Student: An aspartate on an exposed loop stands out at this site, next to a run of hydrophobic residues. The target is a helix-turn-helix transcriptional regulator from Acinetobacter, and the binder is a nanobody.

Target: MDKMNKESLANSLMSIVDALSCIVGKNIEVVIHDLTNPNHSIIKILNGHLSGRKEGDSVLNIPDHDLGSIGLLVDQNKNVSNPQVFKGYETKVAGRIFTSSTVIYKDENQQPIFAMCFNADQKILETAKNLLSQLLPRDESLAIEESEHTLQKKIAEIIHFALPQHNILNTKRSKAEKIEIVKVMQTQGLFLVRGGVEAAANALGVTRYTIYNYLEEIKTKPI

Starting nanobody: QVQLQESGGGLVQAGGSLRLSCAASGIDLNRNLMAWYRQTPGKQRERIAIIFSRGITSYVDSVKGRFTISRDDAKNTMYLQMNSLIPEDTAVYYCNLKTIKDNEVQQFWGRGTQVTVSS

How do they meet?

Tutor: Every structure and outcome here comes from computation, not measurement. That aspartate is target Asp64, met by the binder's framework residues Tyr37 and Arg47. CDR2 lies against target Leu60 and Leu73, and CDR3 against Leu67 and Ile70. Numbering runs sequentially along each chain, without an antibody scheme. Each trial alters the best binder so far, the parent, and is compared with it.

Student: What does N103W do in CDR3? Asn103 only grazes target Leu67 and Phe86.

Tutor: It ranks worse, so the parent stays. No reliable pose emerges, leaving no contacts to explain why.

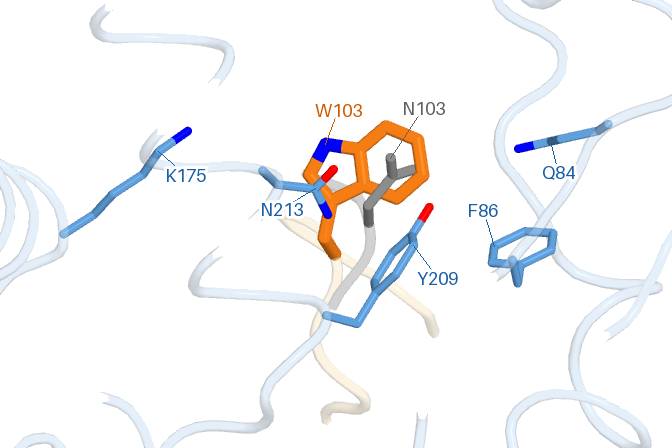
N103W near target Gln84, Phe86 and Lys175, with the old side chain gray, the new one orange and target residues blue. Only one of the repeated predictions is pictured each time, with dashes for its possible hydrogen bonds; a bond that most other predictions lack is treated as absent in the text.

Student: And R31S in CDR1, with K98F and T99Y in CDR3? Arg31 shares a backbone hydrogen bond with target Asp75, Lys98 rests against target Asp64 and Ile70, and Thr99 brushes target Val74.

Tutor: The trio underperforms in silico and is dropped. Its placement is uncertain, and no single replacement can be blamed.

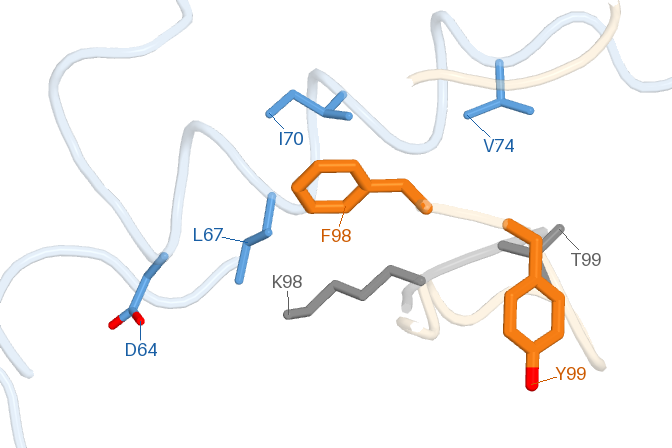
K98F and T99Y with target Asp64, Leu67, Ile70 and Val74.

Student: What about L33G in CDR1, where leucine lightly contacts target Ile62, Ile70 and Val74?

Tutor: It ranks about level and is not kept. Gly33 makes a backbone hydrogen bond with target Leu73, and binder Arg54 gains a salt bridge to target Asp75. The leucine seems dispensable.

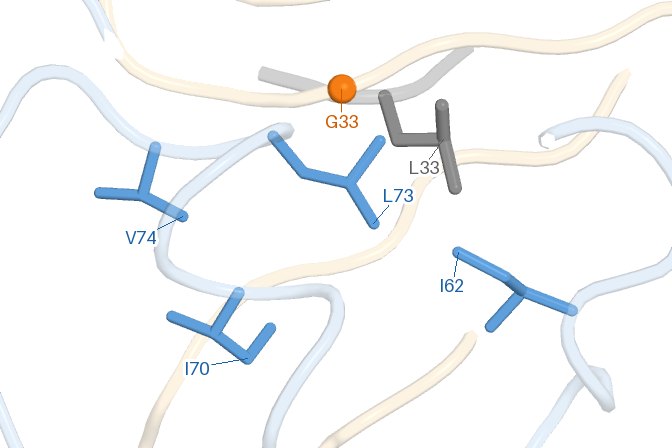
L33G with target Ile62, Ile70, Leu73 and Val74.

Student: Thr57 in CDR2 skims target Leu60. How does T57R fare?

Tutor: The predicted effect is neutral, and the parent stands. Arg57 only brushes target Asn39 and Leu60, so it is probably too peripheral to matter.

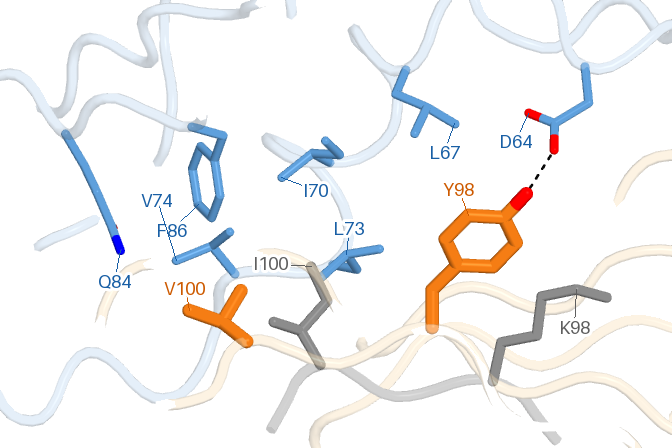
T57R, with no target residue near enough to draw.

Student: What of K98Y, I100V and N103F in CDR3? Lys98 meets target Asp64 and Ile70, Ile100 sits against target Leu67 and Ile70, and Asn103 grazes target Leu67 and Phe86.

Tutor: This comes out behind in the prediction and is set aside. Without a dependable pose, the cause stays open.

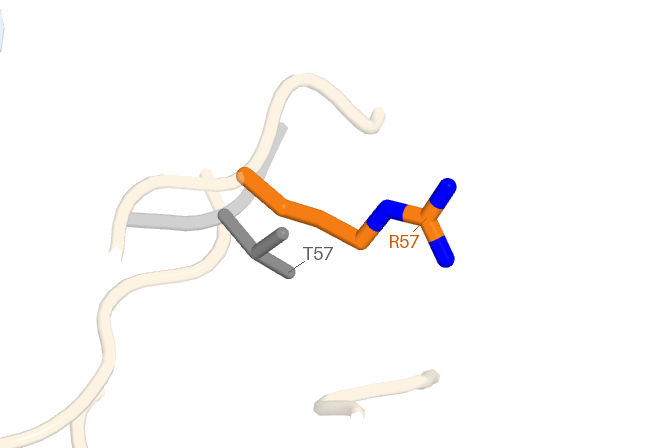
I100V and K98Y with target Asp64, Leu67, Ile70 and Phe86.

Student: How about R31N and L33A, with S58K in CDR2? Arg31 bonds to target Asp75, Leu33 has only light contacts, and Ser58 leans on target Leu60.

Tutor: This outperforms the parent in silico by a wide margin and takes its place. Lys58 forms a salt bridge with target Asp64 and hydrogen bonds to the backbone of target Leu60 and Ile62, while Asn31 and Ala33 touch only lightly. The pose shifts, bringing binder Ile50 against Asp64, which loses its bond to binder Tyr37. Lysine's ammonium group suits a carboxylate flanked by backbone carbonyls, a plausible cause, though this trial does not isolate it.

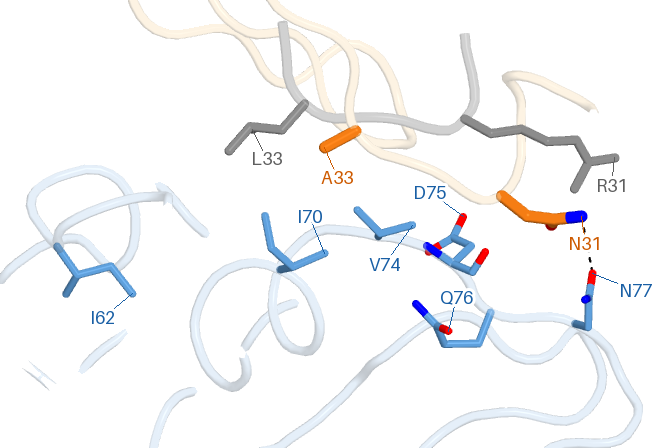
R31N and L33A with target Ile70, Val74, Asp75, Gln76 and Asn77.

Student: Asn32 in CDR1 just reaches target Val74. What does N32I do?

Tutor: It scores far below the parent, so asparagine stays. Ile32 hardly contacts Val74 either, but binder Ser53 loses its backbone bond with target Leu73. Asn32 may help shape the neighbouring loops.

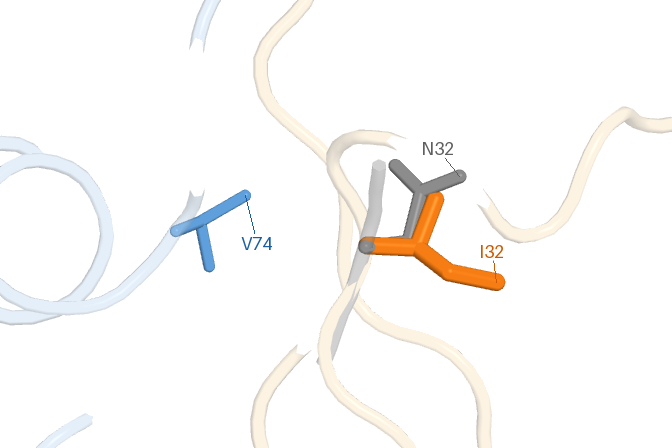
N32I near target Val74, with the old binder laid onto the new pose.

Student: And R54V in CDR2? Arg54 lies against target Asp75 in a salt bridge.

Tutor: The predicted effect is strongly negative, and arginine is retained. The binder sits differently, with Val54 merely skimming target Gln111. Valine likely lacks the charge and reach needed here.

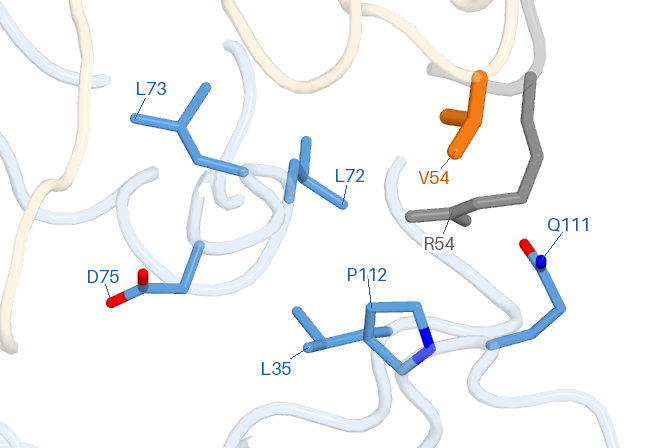
R54V with target Leu73, Asp75, Gln111 and Pro112.

Student: Val105 in CDR3 rests on target Leu67 and Ile70. What happens with V105L?

Tutor: It ranks better and becomes the parent. Leu105 keeps both contacts and adds target Asp66. In the shifted pose, binder Asn103 hydrogen-bonds to target Gln84 and the Val85 backbone, and meets Phe86. The longer hydrophobic side chain may seat CDR3 better against that strand.

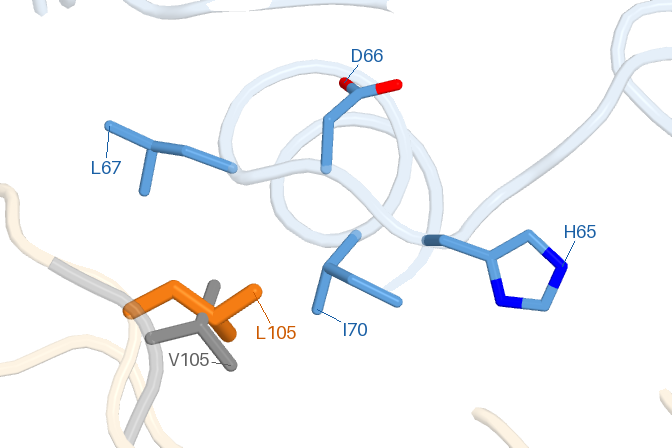
V105L with target His65, Asp66, Leu67 and Ile70.

Student: What about K58R? Lys58 bonds to target Asp64 and the backbone of Leu60 and Ile62.

Tutor: It ranks far worse, with no trustworthy pose, so lysine stays. The charge is unchanged, which suggests that arginine's broad, flat tip fits poorly where lysine's compact one sits.

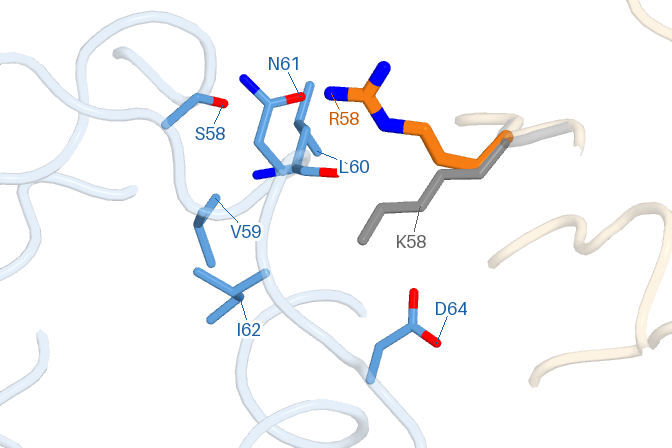
K58R laid onto the earlier design's pose, with target Leu60, Ile62 and Asp64.

Student: And F52Y with K101V? Phe52 in CDR2 contacts target Asp64, Ile70 and Leu73, while Lys101 in CDR3 has no steady partner.

Tutor: The pair comes out ahead in the prediction, and both carry forward. Tyr52 keeps only Leu73, and Val101 has no steady partner either. Binder Ala33 now settles against target Ile70, and binder Ile50 against target Asp64. Subtle repacking may explain the gain, but neither replacement can take the credit alone.

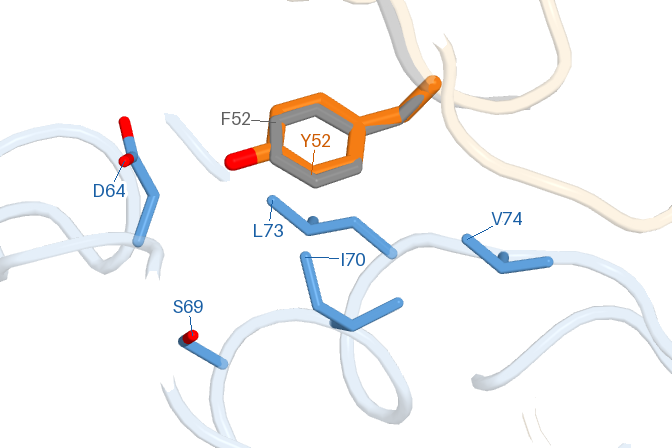
F52Y with target Asp64, Ile70 and Leu73, the old binder laid onto the new pose.

Student: How do K58D and E104K fare? Lys58 pairs with target Asp64. Glu104 in CDR3 pairs with target Lys178, lies against Lys175 and hydrogen-bonds to Tyr214.

Tutor: They score far below the parent and are discarded. No reliable pose results. Each reversal could turn a salt bridge into repulsion, but their shares are unknown.

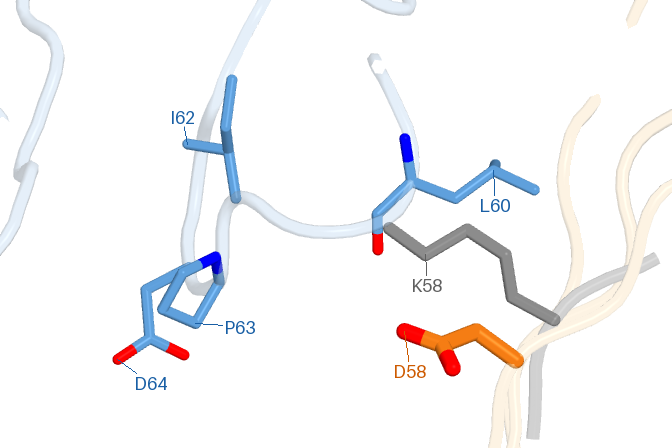
K58D with target Leu60, Ile62, Pro63 and Asp64.

Student: What of Y52R, K58E and E104Y? Tyr52 rests on target Leu73, and the other two positions make those same salt bridges.

Tutor: The set underperforms heavily in silico, and the parent remains. Its placement is unresolved. Losing both charge pairs and an aromatic contact is a possible explanation.

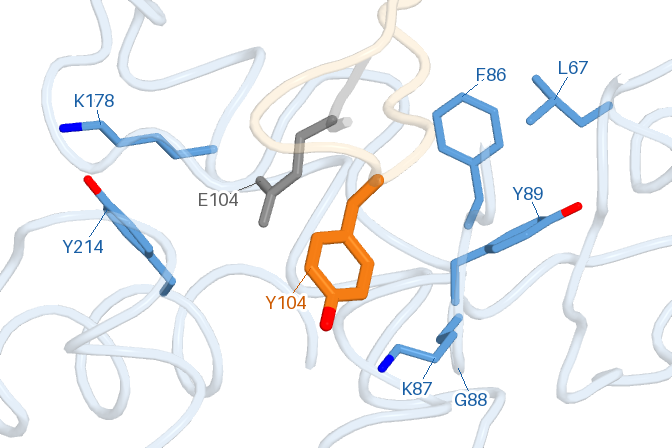
E104Y with target Phe86, Tyr89, Lys178 and Tyr214.

Student: And S53T, I100V and E104W? Ser53 in CDR2 bonds to the backbone of target Leu73 and Asp75, Ile100 contacts target Leu67, Ile70, Gln76 and Phe86, and Glu104 pairs with target Lys178.

Tutor: This comes out far behind in the prediction and is not kept. The pose is again uncertain. Glu104 is lost once more, but never alone, so its importance remains an inference.

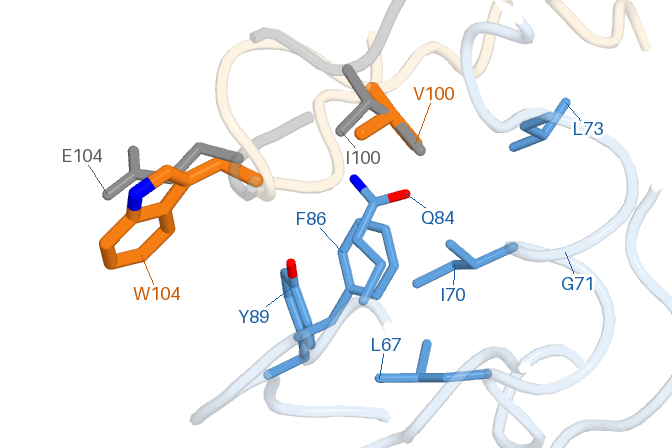
I100V and E104W with target Leu67, Ile70, Phe86 and Tyr89.

Student: What does I100D do, given isoleucine's place among target Leu67, Ile70, Gln76 and Phe86?

Tutor: The predicted effect is sharply negative, so isoleucine stays. Asp100 hydrogen-bonds to target Gln84 and, through its own backbone, to target Lys78. It keeps Phe86 but loses Leu67 and Ile70. The polar bonds probably cannot repay the lost hydrophobic contact.

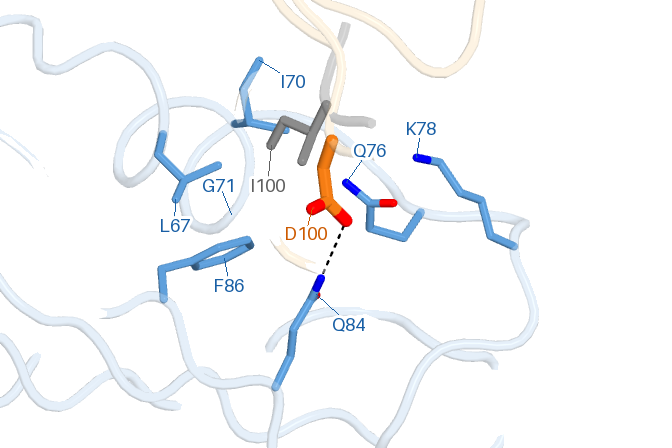
I100D with target Leu67, Ile70, Lys78, Gln84 and Phe86.

Student: And S53D? Ser53 nestles against target Val74 and Asp75, bonding to the backbone there.

Tutor: It ranks far worse, and serine is kept. Asp53 still bonds to the backbone of target Asp75 but loses the bond to Leu73. The pose shifts, and binder Arg54 no longer lies snugly against Asp75. Repulsion between the two nearby aspartates is the likely reason.

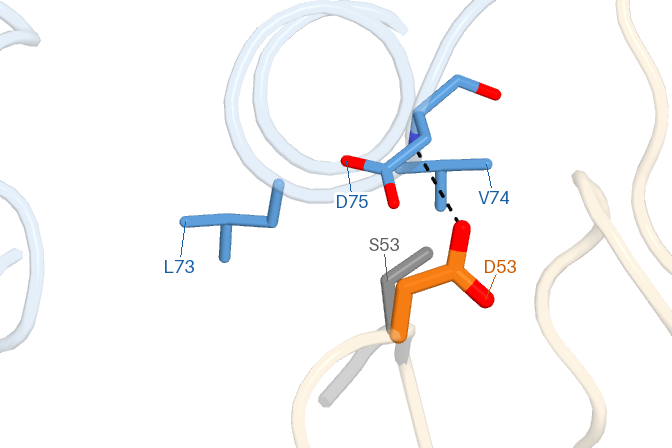
S53D with target Leu73, Val74 and Asp75, the old binder laid onto the new pose.

Student: Which design is best overall?

Tutor: The one carrying R31N, L33A, F52Y, S58K, K101V and V105L. It scores far above the start, and its interface is confidently predicted.

Final nanobody: QVQLQESGGGLVQAGGSLRLSCAASGIDLNNNAMAWYRQTPGKQRERIAIIYSRGITKYVDSVKGRFTISRDDAKNTMYLQMNSLIPEDTAVYYCNLKTIVDNELQQFWGRGTQVTVSS

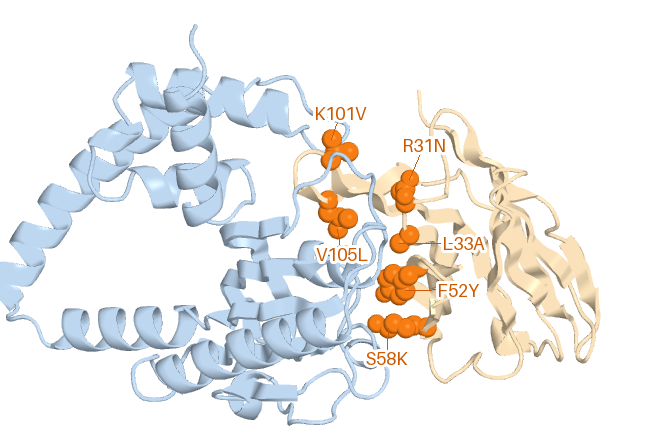
The final complex, with the target pale blue, the binder pale orange and side chains that differ from the start as orange spheres.

Student: So what does this target want from a binder?

Tutor: The predictions favor a hydrophobic centre ringed by complementary charges. In the centre, aliphatic Ile100 and Leu105 cover target Leu67 and Ile70, and an aromatic residue at binder position 52 meets target Leu73. Around them, binder Lys58 and Arg47 pair with target Asp64, binder Arg54 with target Asp75 and, on less direct evidence, binder Glu104 with target Lys178. Small polar residues suit the binder elsewhere: Ser53 along the target's backbone, Asn103 at its strand, and Asn32 despite little contact.

They argue against arginine or an acid at binder position 58, aspartate at 53 or 100, valine at 54 and isoleucine at 32. Matching the charge or adding hydrogen bonds does not ensure better predicted binding, because the side chain must also fit.